# Reading an antibody interface, one mutation at a time

The target was a bacterial antitoxin protein containing an Xre/MbcA/ParS-like toxin-binding domain, possibly just one domain of that protein: MSKINRCGWSKHYARITARAEEVFEDEQVAKNWLKRPNQALGGETPLGLLDTETGAEQVNQVLTRIEYGVYS

The starting binder was an antibody Fv, with a heavy and a light chain: VH: EVQLVESGGGLVKPGGSLRLSCAASGFTDSGGDSHWVRQAPGKGLEWVSSIQPLIGAIYYADSVKGRFTISRDNSGNSLFLQMNSLRVEDTAVYYCARDEPIDSPGGPPEYKMNWGQGTLVTVSS VL: QSVLTQTPSASGTPGQRVTISCSGSRSLIGRSNVYWFQQFPGAAPQLLIYRDNKRPSGVPARFSGSKSDTSASLAISGLRSEDEAHYYCAAWDRSLKALVFGGGTKVTVL

The site centered on the target's C-terminal end, where a helix carrying Arg65, Ile66 and Tyr68 ran into a tail carrying Val70 and Tyr71. Target Phe24, Glu25 and Trp33 also met the antibody. Numbering is sequential along each chain, rather than by an antibody convention.

All structures and binding effects here were computed predictions, not measurements. Each round changed the baseline, the best design up to that point.

## 1. Heavy S30D

Heavy Ser30, in CDR-H1, only grazed target Gln39. With S30D, predicted association with the target seemed to hold, and the baseline stayed. The variant could not be placed confidently, so the aspartate's contacts were unknown.

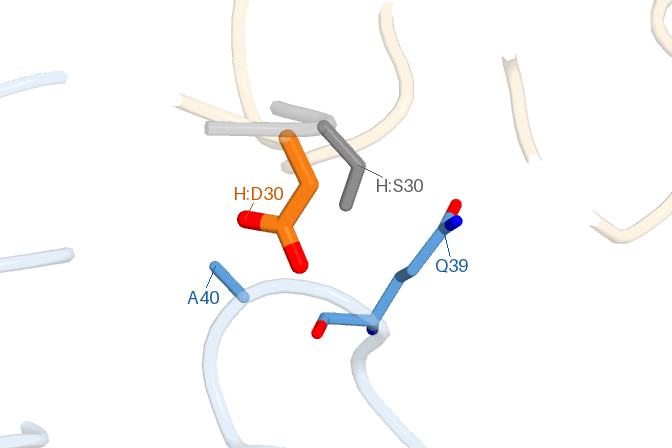
Heavy S30D near target Gln39 and Ala40, with the old side chain gray, the new one orange and target residues blue. Dashes in these pictures mark polar contacts in a single prediction; some don't hold up in repeat predictions, and the text doesn't count them.

## 2. Heavy Q52F

Heavy Gln52, in CDR-H2, rested against target Tyr71. Versus the baseline, Q52F was predicted to be a far stronger binder, and it was carried forward.

Phe52 packed against target Val70 as well as Tyr71. Heavy His35 gave up its hydrogen bond and packing with Tyr71 and moved onto Val70, heavy Ile55 reached Tyr71, and light Asn33 gained a backbone hydrogen bond with target Ser72. An aromatic ring probably suited this largely nonpolar tail better than a polar amide did.

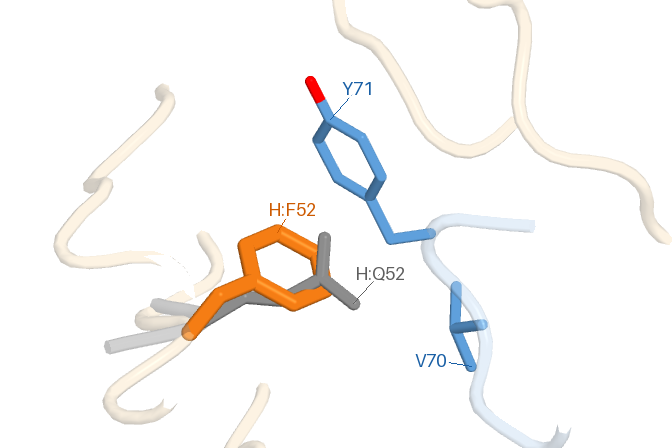
Heavy Q52F with target Val70 and Tyr71.

## 3. Heavy P53N

Heavy Pro53, in CDR-H2, brushed target Asn38. For P53N, computed binding stayed put, so proline remained. Asn53 brushed target Gln39 instead, while light Arg94 gained a hydrogen bond to the backbone of target Val23. Neither side chain engaged the target much, which may explain the tolerance.

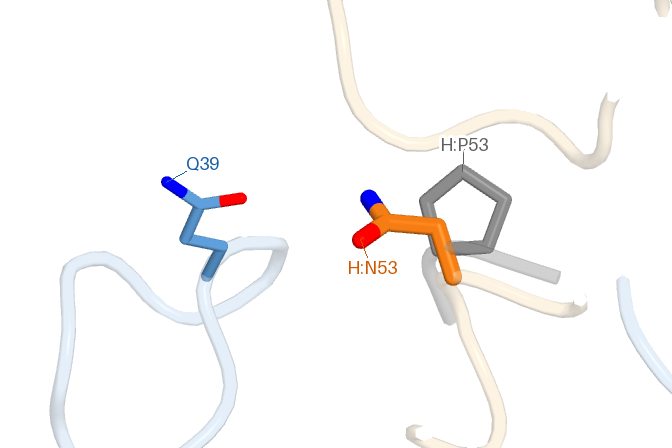
Heavy P53N beside target Gln39.

## 4. Light Y35G

Light Tyr35, in CDR-L1, lay against target Val70 and hydrogen-bonded to the backbone of target Gly69. Modelling Y35G suggested much poorer binding, and tyrosine was kept. No reliable pose emerged, but glycine has no side chain and could have replaced neither the ring nor its hydroxyl.

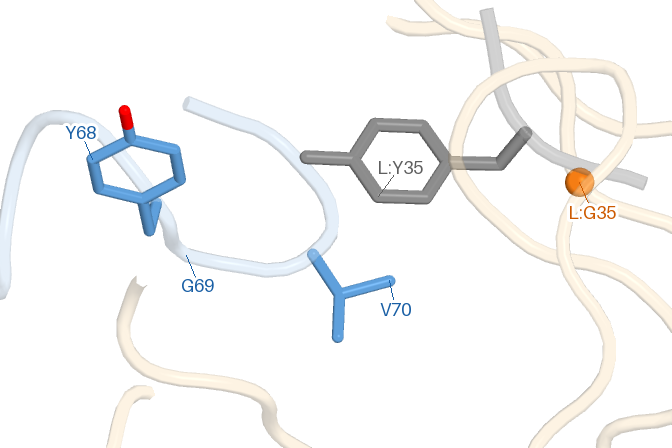
Light Y35G with target Tyr68, Gly69 and Val70.

## 5. Heavy I55F

Heavy Ile55, in CDR-H2, nestled against target Phe24, Ile66 and Tyr71 and made a backbone hydrogen bond with target Arg36. With I55F, predicted association seemed to deteriorate, so the baseline stood.

Phe55 kept the hydrogen bond and the aromatic neighbors, but traded target Ile66 for Val29. Both side chains are hydrophobic, so shape was the likely problem: a broad, flat ring may have fitted less snugly.

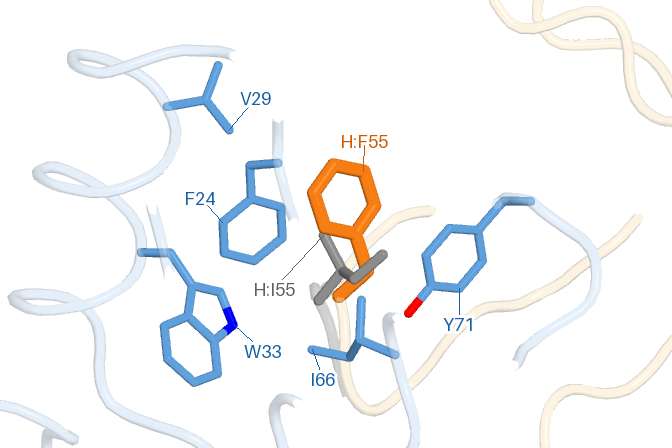
Heavy I55F among target Phe24, Val29, Trp33, Ile66 and Tyr71.

## 6. Light R51E

Light Arg51, in CDR-L2, lay along target Tyr68 and hydrogen-bonded to the backbone of target Glu67. Against the baseline, R51E was expected to be a far weaker binder and was dropped.

Its pose was uncertain. Glutamate is shorter, cannot donate that hydrogen bond when charged, and would bring negative charge near Glu67, any of which could have hurt.

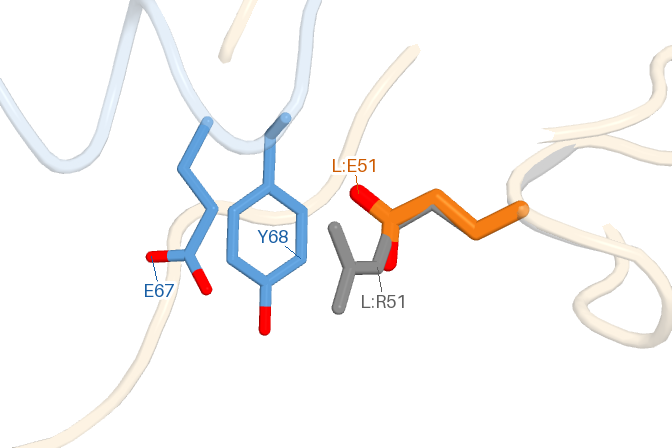
Light R51E, laid onto the baseline's pose, with target Glu67 and Tyr68.

## 7. Light Y35P

Light Tyr35 still held target Val70 and the Gly69 backbone. On Y35P, computed binding went down sharply, and the baseline was unchanged.

Pro35 made no lasting target contact. Heavy His35 also left Val70, and light Asn33 lost its backbone hydrogen bond with target Ser72. Proline restricts the backbone, but since glycine fared similarly, the missing tyrosine side chain was the simpler explanation.

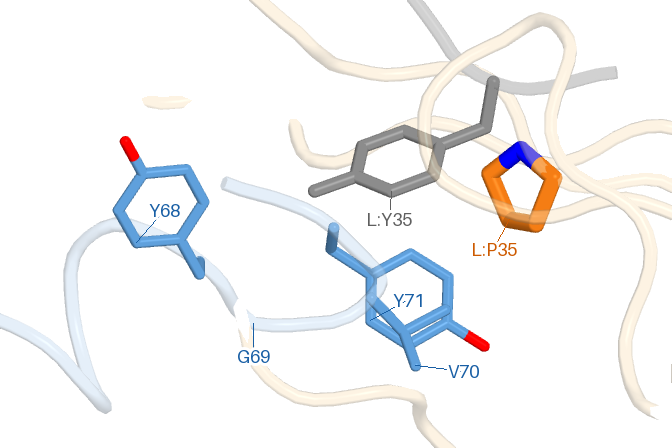
Light Y35P with target Tyr68, Gly69, Val70 and Tyr71.

## 8. Heavy L54I

Heavy Leu54, in CDR-H2, packed against target Val62, Arg65 and Ile66, with backbone hydrogen bonds to target Trp33 and Asn38. Assessing L54I suggested poorer predicted binding, so leucine stayed.

Ile54 preserved the hydrogen bonds but exchanged Val62 for target Ala40. Isoleucine branches closer to the backbone than leucine, which probably kept it from reaching as deeply.

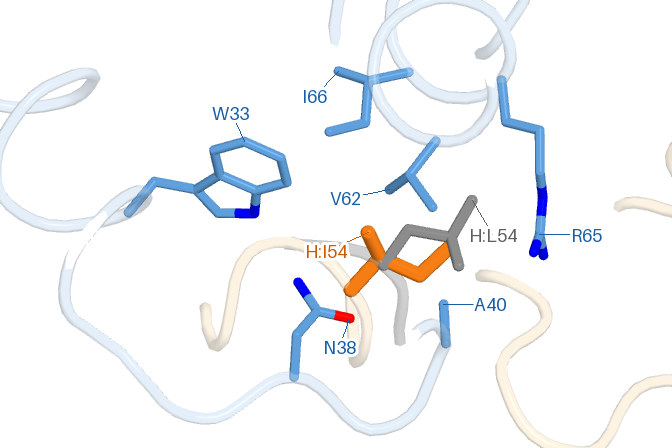
Heavy L54I among target Trp33, Asn38, Ala40, Val62, Arg65 and Ile66.

## 9. Heavy G31Y

Heavy Gly31, in CDR-H1, made only glancing contact with target Arg65. With G31Y, modelled association seemed to improve, and this became the baseline.

Tyr31 covered target Gln39 and Ala40 and hydrogen-bonded to the Gln39 backbone. This new hold on a target loop apparently outweighed light Asn33 losing its packing and backbone-to-backbone bond with target Ser72.

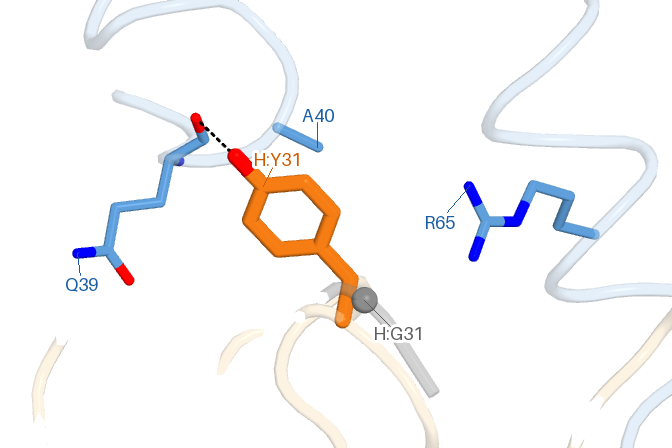
Heavy G31Y with target Gln39, Ala40 and Arg65.

## 10. Light Y35A

In the updated baseline, light Tyr35 retained its contacts with target Gly69 and Val70. By comparison, Y35A was predicted to bind far more weakly and was discarded.

Ala35 had no consistent target contact. Heavy Tyr111 picked up target Tyr68, while light Asn33 lost a remaining hydrogen bond to the target's Ser72 backbone. Alanine is neither unusually flexible nor rigid, strengthening the inference that this position needed tyrosine's reach.

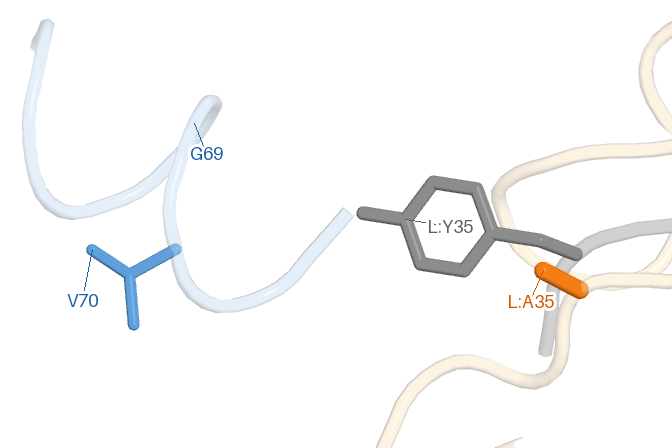
Light Y35A with target Gly69 and Val70.

## 11. Heavy D99S

Heavy Asp99, in CDR-H3, sat at the fringe of target Val70. For D99S, expected binding stayed level, and the baseline was retained. Ser99 did not steadily touch the target; heavy Tyr111 gained target Gly69 and light Trp92 lost Val70. The aspartate's charge seemed to contribute little.

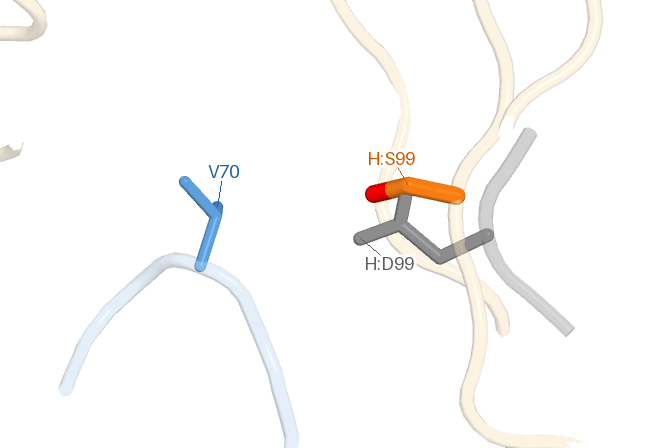
Heavy D99S near target Val70.

## 12. Light R94E

Light Arg94, in CDR-L3, formed a salt bridge with target Glu25 and packed against it and target Ser72. Modelling R94E suggested much poorer binding, so arginine stayed. The variant had no dependable pose, but reversing the charge plausibly turned attraction to Glu25 into repulsion.

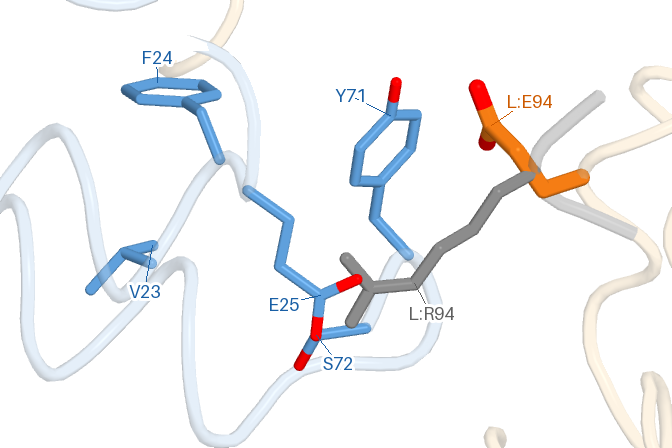
Light R94E with target Val23, Phe24, Glu25, Tyr71 and Ser72.

## 13. Heavy P101I

Heavy Pro101, in CDR-H3, scarcely reached target Arg65. With P101I, predicted association appeared to improve, and the mutation joined the baseline.

Ile101 packed against target Arg65 and Tyr68, probably using the nonpolar surfaces of the arginine's stem and the tyrosine's ring. Light Tyr35 lost its hydrogen bond to target Gly69, hinting that its packing mattered more than that bond.

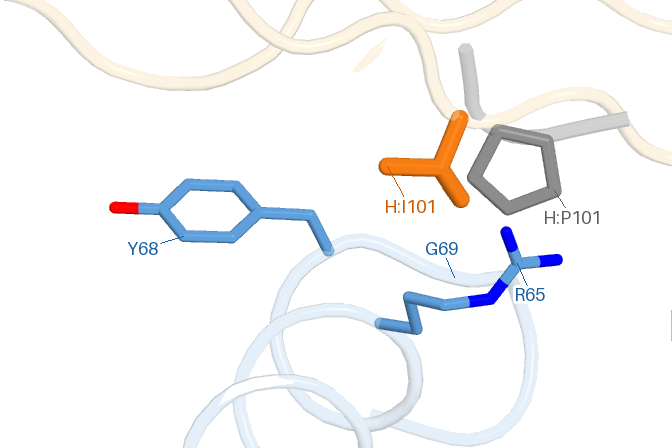
Heavy P101I with target Arg65, Tyr68 and Gly69.

## 14. Heavy L54M

Heavy Leu54 still contacted target Val62, Arg65 and Ile66, its backbone bonded to target Trp33 and Asn38. Versus the baseline, L54M was predicted to be an equally good binder and was not adopted.

Met54 kept all these contacts. Elsewhere on the heavy chain, Phe52 gained target Val70, Pro109 gained target Thr64, and Asp103 formed a salt bridge with Arg65, without clear net benefit. Unlike isoleucine, unbranched methionine still reached Val62, supporting the shape argument.

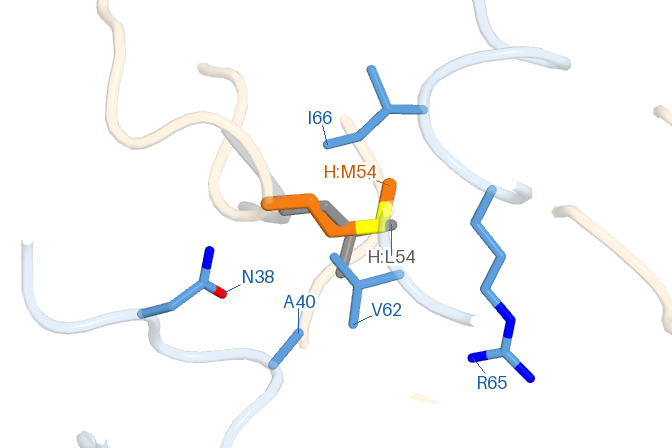
Heavy L54M among target Asn38, Ala40, Val62, Arg65 and Ile66.

## 15. Heavy G32L

Heavy Gly32, in CDR-H1, had no persistent target contact. Evaluating G32L suggested better predicted binding, and it became the baseline. Leu32 only skimmed target Arg65, so the contacts did not explain the gain. It may have steadied the loop.

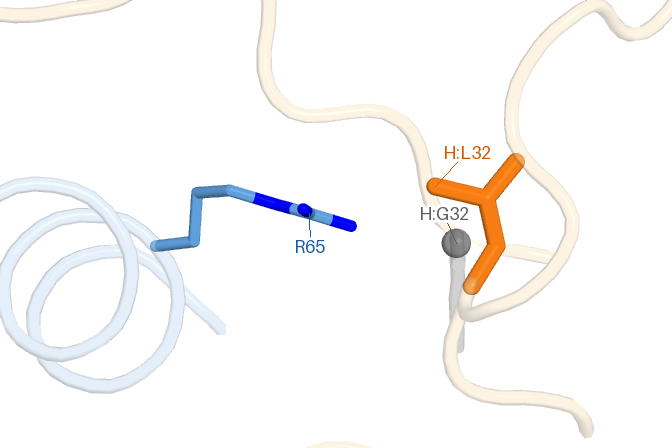
Heavy G32L near target Arg65.

## The resulting design

The best design carried heavy Q52F + G31Y + P101I + G32L, with the light chain unchanged. It was predicted to bind far better than the start, through a confidently modelled interface.

Its sequence was: VH: EVQLVESGGGLVKPGGSLRLSCAASGFTDSYLDSHWVRQAPGKGLEWVSSIFPLIGAIYYADSVKGRFTISRDNSGNSLFLQMNSLRVEDTAVYYCARDEIIDSPGGPPEYKMNWGQGTLVTVSS VL: QSVLTQTPSASGTPGQRVTISCSGSRSLIGRSNVYWFQQFPGAAPQLLIYRDNKRPSGVPARFSGSKSDTSASLAISGLRSEDEAHYYCAAWDRSLKALVFGGGTKVTVL

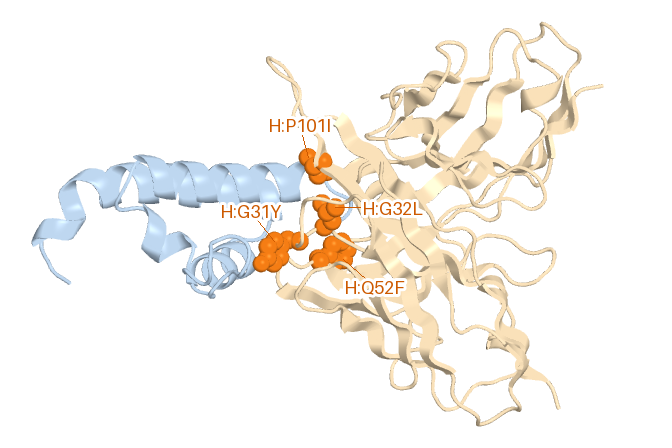
The whole final complex, with the target pale blue, the binder pale orange and the changed side chains as orange spheres.

## What this target wants

The predictions favored nonpolar cover for target Val70 and Tyr71, particularly aromatic rings at heavy 52 and light 35, with light Trp92 alongside. Toward the target helix, they favored leucine or methionine at heavy 54 and isoleucine at heavy 55 and 101. Tyrosine at heavy 31 added a hold on target Gln39 and Ala40, and leucine at heavy 32 helped for unclear reasons.

They also favored keeping light Arg51 by target Glu67 and Tyr68, and light Arg94 by target Glu25. Heavy Asp29 paired with target Arg65 in the final model but was never varied.

The changes to avoid, by these predictions, were glutamate in place of either light-chain arginine, a small residue at light 35, isoleucine at heavy 54 and phenylalanine at heavy 55. The substitutions tried at heavy 30, 53 and 99 made little difference.